Target, Carrier domain-containing protein: MDKAAFFAAIAEILEVDGSGLTGEENVRDIGNWDSLSVISFVAMVDSDLGRIVDGEKLKSAVTLNDLAAVAGL

Starting antibody Fv (numbered sequentially along each chain; H: marks heavy-chain and L: light-chain residues, and target residues have no prefix): VH: EVQLVQSGAEVKKPGSSVKVSCKASGGSLYLSLISWVRQAPGQGLEWMGAILTLLDKINYAQKFQGRVTITADESTSTAYMELSSLRSEDTAVYYCAREPLLTTENGYWGQGTLVTVSS VL: NFMLTQPHSVSESPGKTVTISCTRSSGKMDDNNVQWYQQRPGSAPTTVIYENDKRPSGVPDRFSGSIDSSSNSASLTISGLKTEDEADYYCQSYDLEEVFSIFGGGTKLTVL

Predicted structure:
């Protein structure tokens, strides 16, 4: 999964338009980063990338690039 | 075969505290909703509170707010519930229950821990 | 938050079908996954239905769950009733954002 596909997956989780995402956006500015969104993110990292998410990194993530790093991208 | 194994039964005096442990055997508490639920003799299931692990989000039922503390330690795959200022009406079987949010098979219940509060 | 209401008791004969209802007081039943638990006397509850209509491994296919949006309710249906099905049954929903769980009051099933 490349970063463009990753940002599209995040946009789908947030139910927003993913066009024009650079990775520098604050995820909370793009959409509603609630518990369901975070759980969907962790589920996607597990199912699509086969990786375990670090809870401290996840809680400190601010940007889409931060989320990409949490996913090991 | 993930199993929740709880600490043993306890007999407590009024005014004291009890701390019940709930260990995931054969798995982890990675991303789970761990609820604590009690059942007084002859009664239904009463939710006390829960922790959403990984996110460390915690909530307590209003009835227990101020007396209950729920924690989890991912390194030992163990959740804890502590109930303070015990009274006789706190006599119950205390259960932990887990919804492992990344699996679709089922939720899991611990075997239960009988806490008896008597003078 | 919302309440889940179950009948206090139901009864039916061996071999027949019983349906246990679980009605949600506010908000939509569809908004939160529904679980069903079986509890025999002296034992911990066990899951018979999760995510509205799914059965854990080992649960017979005569157990089924459903949601009725129009009556804002969930149902547990047990066909081909056996005497071993005599137990208390609880419906449950949980909310992941507010981190809470709501249980129904429980239904005692008697198999006569």
């Amino acid at each position: 999964m490349d970063k463009a596909a990753f940002f599209a997956a995040i946009a789908e989780i947030l139910e927003v338009d993913g066009s024009g995402l650079t990775g520098e956006e604050n995820v909370r500015d793009i959409g509603n980063w609630d518990s369901l969104s975070v759980i969907s993110f962790v589920a996607m990292v597990d199912s699509d990338l086969g990786r375990i998410v670090d809870g401290e990194k996840l809680k400190s993530a601010v940007t889409l690039n931060d989320l990409a790093a949490v996913a090991g991208l | 075969e993930v199993q929740l194994v709880q600490s043993g039964a306890e007999v407590k005096k009024p005014g004291s505290s009890v701390k019940v442990s709930c260990k995931a055997s054969g798995g982890s508490l990675y991303l789970s909703l761990i609820s604590w639920v009690r059942q007084a003799p002859g009664q239904g299931l009463e939710w006390m509170g829960a922790i959403l692990t990984l996110l460390d989000k915690i909530n307590y039922a209003q009835k227990f707010q101020g007396r209950v503390t729920i924690t989890a330690d991912e390194s030992t795959s163990t959740a804890y519930m502590e109930l303070s200022s015990l009274r006789s009406e706190d006599t119950a079987v205390y259960y932990c229950a887990r919804e492992p949010l990344l699996t679709t098979e089922n939720g899991y219940w611990g075997q239960g821990t009988l806490v008896t509060v008597s003078s | 938050n919302f309440m889940l209401t179950q009948p206090h008791s139901v009864s039916e004969s061996p071999g027949k079908t019983v349906t246990i209802s679980c009605t949600r007081s506010s908000g939509k039943m569809d908004d939160n996954n529904v679980q069903w638990y079986q509890q025999r006397p002296g034992s911990a509850p066990t899951t018979v239905i999760y995510e509205n209509d799914k059965r854990p491994s080992g649960v017979p296919d005569r157990f089924s769950g459903s949601i009725d949006s129009s009556s804002n309710s969930a149902s547990l249906t047990i066909s081909g009733l056996k005497t071993e099905d005599e137990a208390d049954y609880y419906c449950q929903s949980y909310d992941l954002e507010e981190v809470f769980s709501i249980f129904g009051g429980g239904t005692k099933l008697t198999v006569l």

All structures, and all gains or losses in binding described here, are computational estimates rather than measurements.

## Step 1: H:Y30H and L:L96W

The substitutions H:Y30H in CDR-H1 and L:L96W in CDR-L3 were together predicted to weaken binding greatly relative to the starting design, which served as the baseline. H:Tyr30 had rested against Val42, Ile52 and Val53 and formed a hydrogen bond to the Val53 backbone, while L:Leu96 had contacted Ile39. The variant could not be placed reliably on the target, so its contacts were unknown. Histidine is shorter and more polar than tyrosine, and tryptophan is much bulkier than leucine; either could have disturbed the fit against these nonpolar residues. Neither was kept.

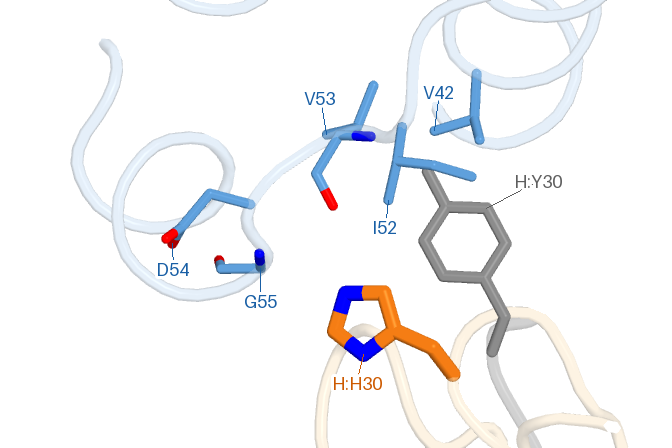
H:Y30H overlaid on the baseline pose near Val42, Ile52 and Val53, with the old side chain in gray, the new one in orange and target residues in blue. Only one of the repeated predictions is pictured each time, with dashes for its possible hydrogen bonds; some don't hold up in repeat predictions, and the text doesn't count them.

## Step 2: H:Y30A and H:L31F

Combining H:Y30A with H:L31F, its neighbor in CDR-H1, gave a design that ranked far worse and was discarded. In the baseline, H:Leu31 lay against Ile39 and Val42 on a target helix, and H:Tyr30 reached the loop containing Ile52 and Val53. No dependable model of the new complex emerged. Alanine lacks both the ring and the hydroxyl of tyrosine, a plausible cause of the decline, although its effect could not be separated from that of the phenylalanine.

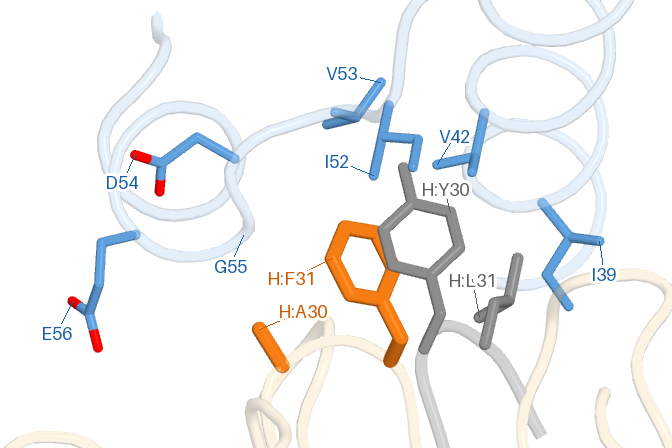
H:Y30A and H:L31F with target residues including Ile39, Val42, Ile52 and Val53.

## Step 3: H:L101F

On its own, H:L101F in CDR-H3 was predicted to weaken binding severely, and the baseline stood. H:Leu101 had only grazed Ile39, yet with phenylalanine there the Fv had no well-defined position on the target. So marginal a contact did not explain the size of the effect. The rigid ring may have crowded the interface or altered the shape of CDR-H3.

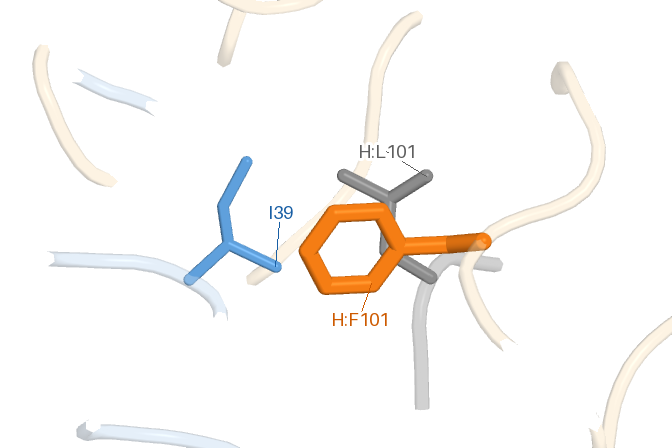
H:L101F superimposed on the baseline pose beside Ile39.

## Step 4: H:L55K and L:E97Y

A variant carrying H:L55K in CDR-H2 and L:E97Y in CDR-L3 ranked far worse and was not retained. H:Leu55 had contacted Ser35 and Val38. L:Glu97 had hydrogen-bonded to Ser35, including its backbone, while lying against the similarly charged Asp34. The variant's binding mode was uncertain. Tyrosine would have removed that repulsion but may have sacrificed the hydrogen bonds, and lysine would have brought a charge close to the nonpolar Val38.

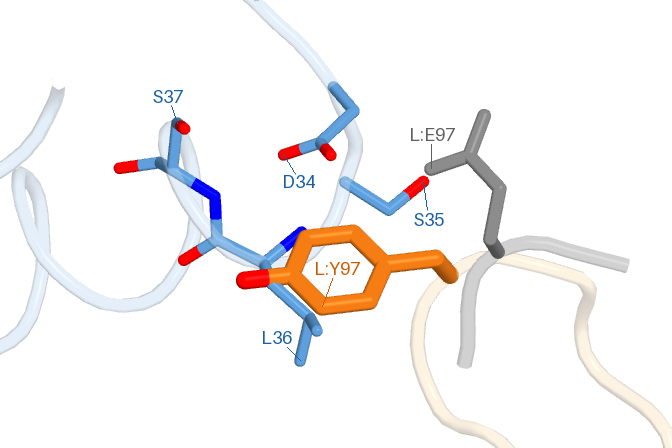
L:E97Y overlaid on the baseline pose near Asp34, Ser35, Leu36 and Ser37.

## Step 5: H:Y30F

The single substitution H:Y30F ranked worse than the baseline, so tyrosine stayed. H:Phe30 contacted Gly55 instead of Val42, Ile52 and Val53, and the hydrogen bond to the Val53 backbone disappeared. The changes extended into CDR-H2, where H:Leu54 exchanged Val42 for Lys59, and H:Asp56 lost both its salt bridge to Lys59 and its unfavorable proximity to Glu56. Because phenylalanine differs from tyrosine only by the hydroxyl, this group probably held the ring against the target loop and helped position the surrounding interface.

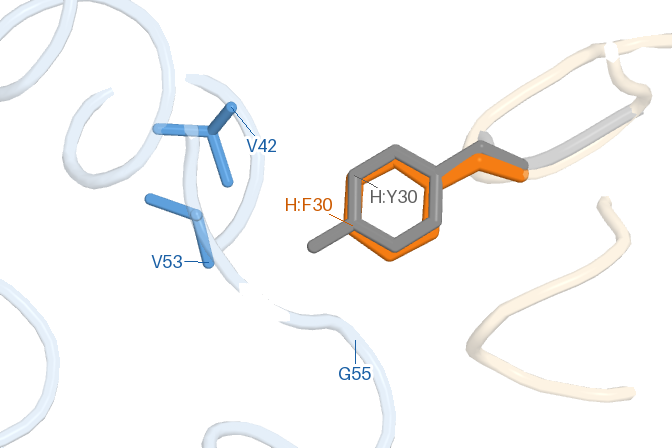
H:Y30F near Val42, Val53 and Gly55, with the baseline Fv superimposed on the new pose.

## Step 6: H:Y30H and L:E97K

Predicted binding was much weaker when H:Y30H was paired with L:E97K, and the pair was dropped. The modelled complex was too uncertain to assign new contacts. Histidine may have failed to reach the Val53 backbone as H:Tyr30 did. Lysine could in principle have complemented Asp34, at some risk to the hydrogen bonds between L:Glu97 and Ser35, but its individual effect was not resolved.

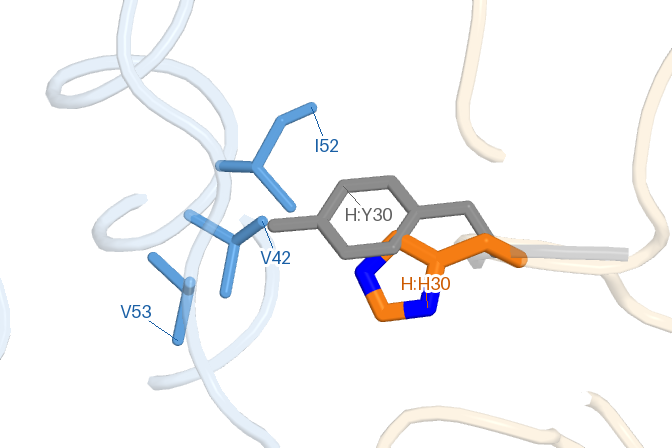
H:Y30H placed on the baseline pose next to Val42, Ile52 and Val53.

## Step 7: H:L52K and H:L101V

With H:L52K in CDR-H2 and H:L101V in CDR-H3, the design ranked far worse, leaving the baseline unchanged. Both leucines had made only glancing contact with Ile39, and H:Leu52 had also brushed Ser35. No reliable pose was obtained for the variant. Partly burying a lysine near Ile39 could be costly, and valine has less reach than leucine, but the sparse original contacts did not establish a cause.

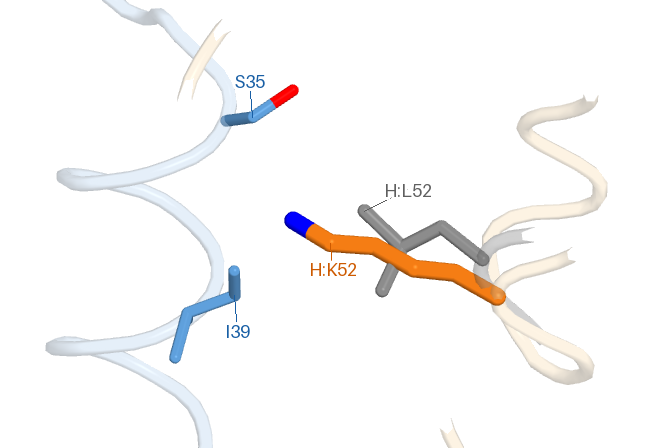
H:L52K overlaid on the baseline pose near Ser35 and Ile39.

## Step 8: H:L54W and L:L96Y

Introducing H:L54W in CDR-H2 together with L:L96Y was predicted to weaken binding sharply, and both leucines were kept. H:Leu54 had sat against Val42 and Gly55, and L:Leu96 against Ile39. The orientation of the variant on the target remained unresolved. Because glycine has no side chain, H:Leu54 lay close to the target backbone, where there may have been little room for tryptophan. Tyrosine may likewise have been too large beside Ile39.

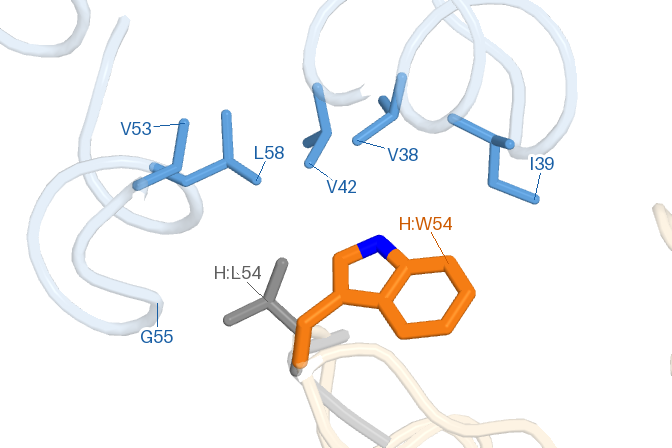
H:L54W superimposed on the baseline pose among target residues including Val38, Val42, Gly55 and Leu58.

## Step 9: L:L96K

L:L96K alone ranked far worse and was rejected. The leucine had made a hydrophobic contact with Ile39, whereas the lysine variant gave no trustworthy bound structure. A charged amine loses favorable interactions with water when pressed against a nonpolar surface, which may explain the result. A preference for a medium-sized aliphatic residue here was also consistent with the tryptophan and tyrosine variants, although each had carried a second substitution.

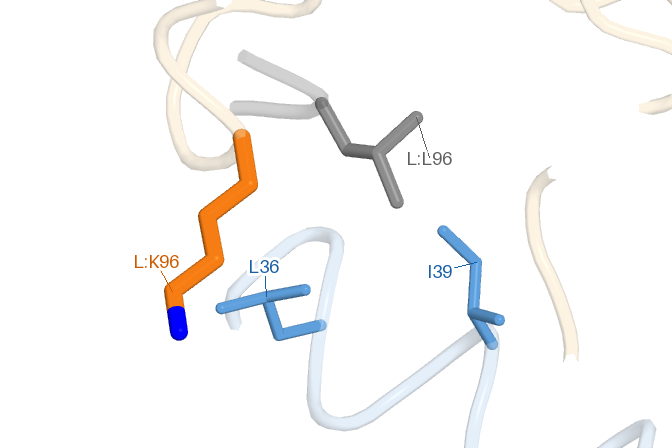
L:L96K placed on the baseline pose beside Leu36 and Ile39.

## Step 10: H:L54F and L:E97D

A large predicted loss of binding followed H:L54F with L:E97D, and neither was carried forward. New contacts could not be read with confidence. Phenylalanine, like tryptophan, may have fitted poorly where H:Leu54 met Val42 and Gly55. Aspartate preserved the negative charge that had faced Asp34 while shortening the side chain that had reached Ser35, so it may have kept the repulsion without the hydrogen bonds.

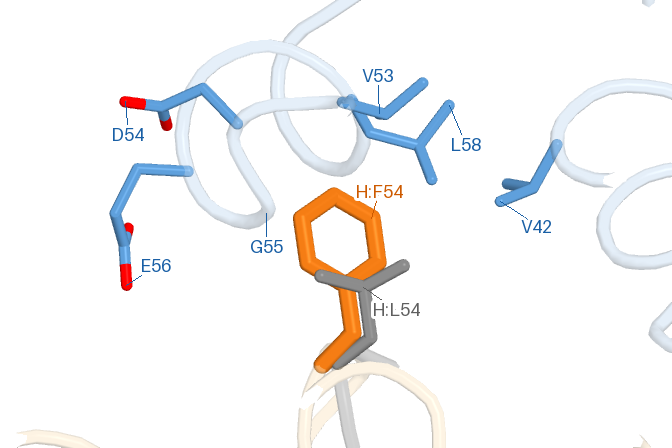
H:L54F overlaid on the baseline pose near Val42, Val53, Gly55 and Leu58.

## Step 11: H:D56L and H:L101Y

The combination of H:D56L in CDR-H2 and H:L101Y ranked far worse, so the starting design remained the baseline. H:Asp56 had formed a salt bridge with Lys59 while lying near Glu56, and leucine would have removed attraction and repulsion alike. The variant adopted no convincing pose. Since phenylalanine alone had been poorly tolerated in place of H:Leu101, another ring at this site near Ile39 was a plausible contributor.

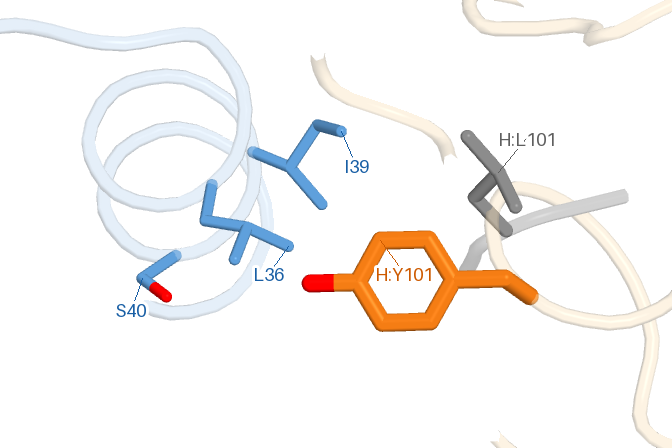
H:L101Y superimposed on the baseline pose near Leu36, Ile39 and Ser40.

## Step 12: H:L54I and H:L55I

The adjacent CDR-H2 substitutions H:L54I and H:L55I were predicted to strengthen binding, and this design became the baseline. Whereas H:Leu55 had contacted Ser35 and Val38, H:Ile55 lay against Val38, Leu58 and Lys59. H:Ile54 traded the closer contacts of leucine with Val42 and Gly55 for light ones across Val38, Val42, Val53, Gly55 and Leu58. H:Leu52 settled against Ile39, while H:Asp56 lost its salt bridge to Lys59 and H:Leu102 lost its contact with Ala43.

Isoleucine matches leucine in size and nonpolar character but branches closer to the backbone. The gain therefore probably reflected a better match of shape, though neither substitution could be credited alone.

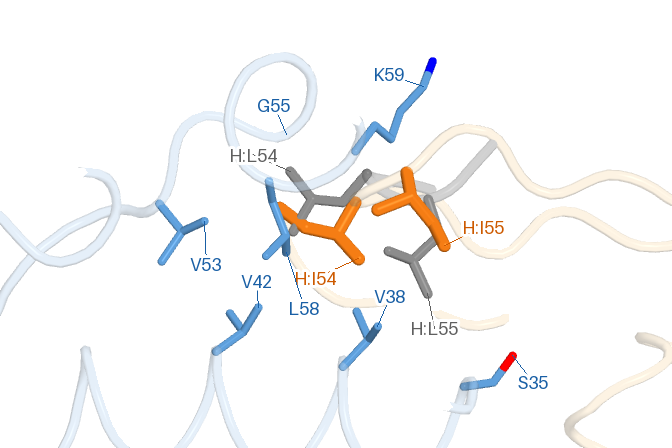
H:L54I and H:L55I with target residues including Val38, Val42, Gly55, Leu58 and Lys59.

## Step 13: L:E97R

The charge reversal L:E97R ranked better than the step 12 baseline and was adopted. Glutamate had hydrogen-bonded to Ser35 but placed a negative charge beside Asp34. Arginine instead formed salt bridges with Glu15 and Asp34 and lay along Asp34 and Leu36. Elsewhere, H:Leu52 gained contact with Ser35 and L:Leu96 lost contact with Ile39. Turning repulsion into attraction at this acidic patch apparently outweighed the lost hydrogen bonds, with the length of arginine probably helping it reach both carboxylates.

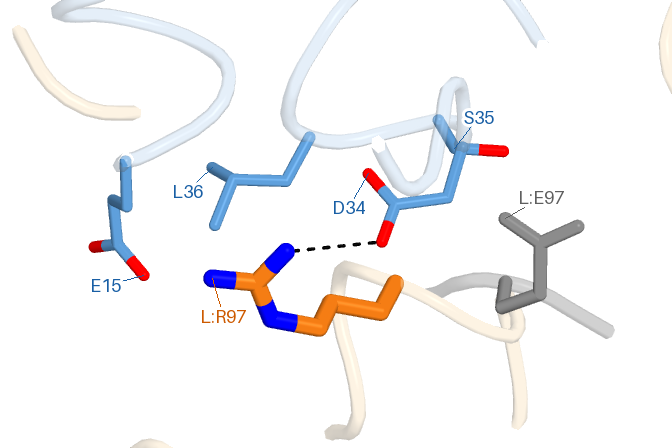
L:E97R with Glu15, Asp34, Ser35 and Leu36.

## Step 14: H:I55L and L:M29I

The reversion H:I55L, combined with L:M29I in CDR-L1, was predicted to weaken binding greatly, and the step 13 baseline was retained. H:Leu55 contacted Val38, Leu58 and Lys59 just as isoleucine had, and neither L:Met29 nor L:Ile29 engaged the target consistently. Only the contact between H:Leu52 and Ser35 was lost, which did not account for so large a decline. Finer differences in packing or in light-chain loop support were possible causes.

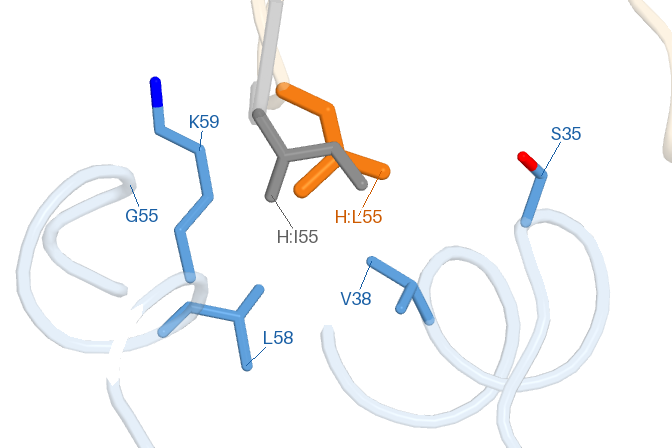
H:I55L with Ser35, Val38, Gly55, Leu58 and Lys59.

## Step 15: H:I55V and L:V99Y

Pairing H:I55V with L:V99Y in CDR-L3 produced a variant that ranked far worse and was set aside. H:Val55 still met Val38, Leu58 and Lys59, and L:Tyr99 pressed against Ser35, which L:Val99 had only skimmed. However, H:Lys57 in CDR-H2 lost its hydrogen bond to Ser35, and H:Leu31 lost contact with Ile39. The tyrosine may have crowded the region around Ser35, or the smaller valine may have filled its site less completely.

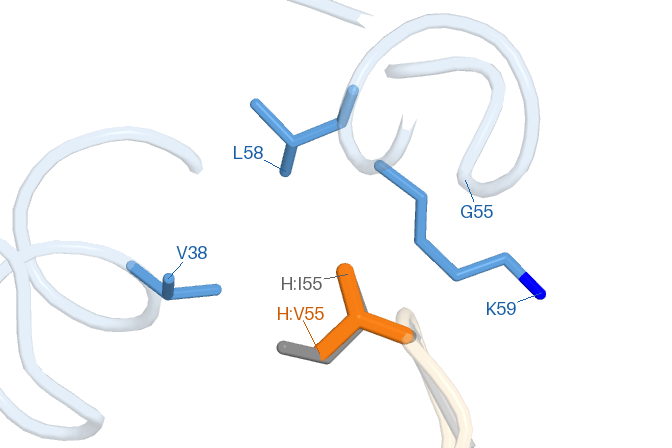
H:I55V with Val38, Gly55, Leu58 and Lys59.

## Step 16: H:I55F and H:L102A

Much weaker binding was predicted for H:I55F together with H:L102A in CDR-H3, and the baseline was kept. H:Phe55 contacted Ser35 and Val38, giving up Leu58 and Lys59. H:Leu102 had covered Leu36, Ile39 and Ser40 in this baseline, whereas alanine merely brushed Ala43. The hydrogen bond from H:Lys57 to Ser35 was also lost, although L:Leu96 regained Ile39. Reduced nonpolar packing at either substituted site could have contributed.

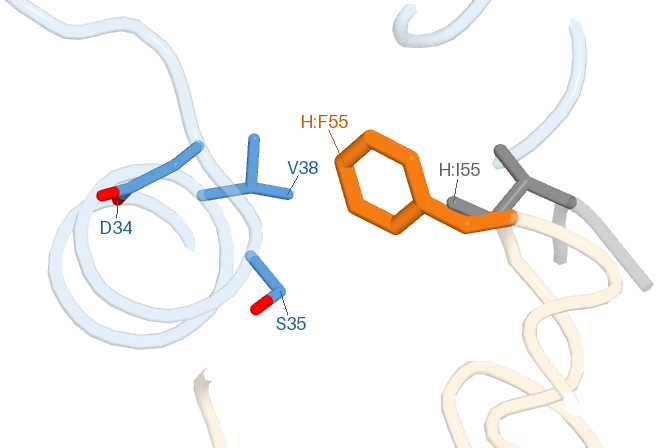
H:I55F near Asp34, Ser35 and Val38, with the baseline Fv superimposed on the new pose.

## Step 17: H:L31F and L:V99L

H:L31F and L:V99L together ranked better, and both were carried forward. H:Phe31 maintained the contacts of leucine with Ile39 and Val42, and L:Leu99 made fuller contact with Ser35 than valine had. L:Leu96 regained Ile39 and formed a backbone-to-backbone hydrogen bond with Leu36. In exchange, H:Tyr30 lost contact with Val42, H:Leu52 with Ser35, and H:Ile55 with Leu58.

The modestly larger side chains may have seated the Fv more closely along the helix that begins at Ser35, although their separate contributions were unknown. The presence of H:Phe31 here suggested that H:Y30A had been the main liability in step 2, albeit in a different background.

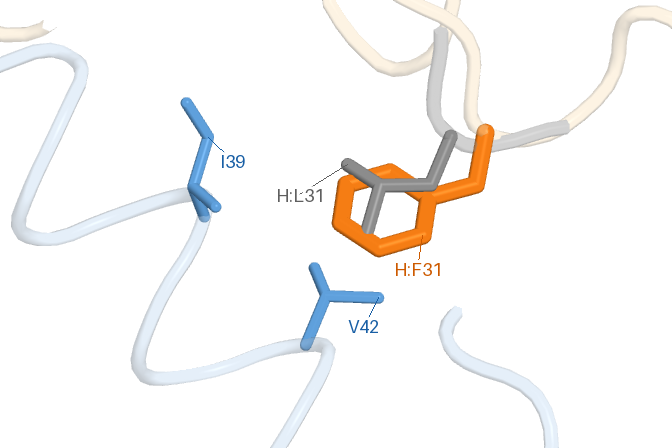
H:L31F with Ile39 and Val42.

## Final design and target preferences

The best design overall came from step 17. It carried H:L31F, H:L54I, H:L55I, L:E97R and L:V99L, ranked far better than the starting Fv, and had a confidently modelled interface.

Final sequence: VH: EVQLVQSGAEVKKPGSSVKVSCKASGGSLYFSLISWVRQAPGQGLEWMGAILTIIDKINYAQKFQGRVTITADESTSTAYMELSSLRSEDTAVYYCAREPLLTTENGYWGQGTLVTVSS VL: NFMLTQPHSVSESPGKTVTISCTRSSGKMDDNNVQWYQQRPGSAPTTVIYENDKRPSGVPDRFSGSIDSSSNSASLTISGLKTEDEADYYCQSYDLRELFSIFGGGTKLTVL

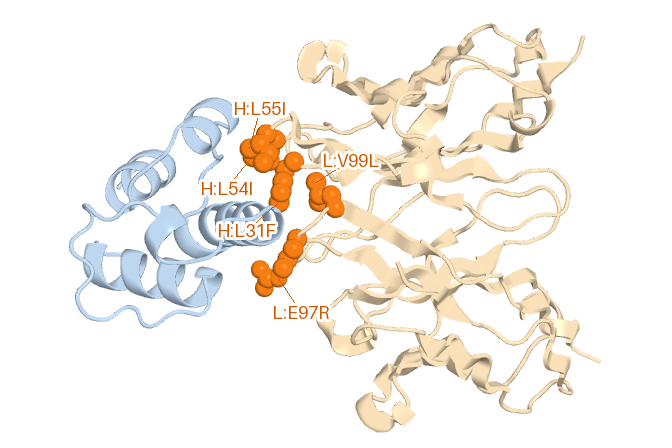
The final complex, with the target in pale blue, the Fv in pale orange and side chains that differ from the starting design as orange spheres.

The predictions favored a closely fitted hydrophobic surface over Leu36, Val38, Ile39 and Val42. Ile39 was central, contacted by H:Phe31, H:Leu52, H:Leu101, H:Leu102 and L:Leu96. Beside them, a pair of isoleucines was preferred, with H:Ile54 finally resting against Val42, Val53 and Gly55, and H:Ile55 against Val38 and Lys59. Around this core, the models favored H:Tyr30, with a hydroxyl for the Val53 backbone, and the long, positively charged L:Arg97 opposite Glu15 and Asp34. The start of the helix was held by hydrogen bonds from H:Lys57 to Ser35 and between the backbones of L:Leu96 and Leu36, with L:Leu99 alongside Ser35. The salt bridge from H:Asp56 to Lys59 appeared dispensable.

Single substitutions argued most directly against removing the H:Tyr30 hydroxyl, replacing H:Leu101 with phenylalanine, replacing L:Leu96 with lysine, or leaving glutamate opposite Asp34. With less certainty, paired substitutions disfavored aromatic rings in place of H:Ile54, H:Ile55, L:Leu96 or L:Leu99, lysine in place of H:Leu52 or H:Ile55, and truncation of H:Leu102. Even variants with leucine or valine instead of H:Ile55 ranked far worse, each alongside a second substitution, suggesting that predicted binding depended on side-chain shape as well as hydrophobicity.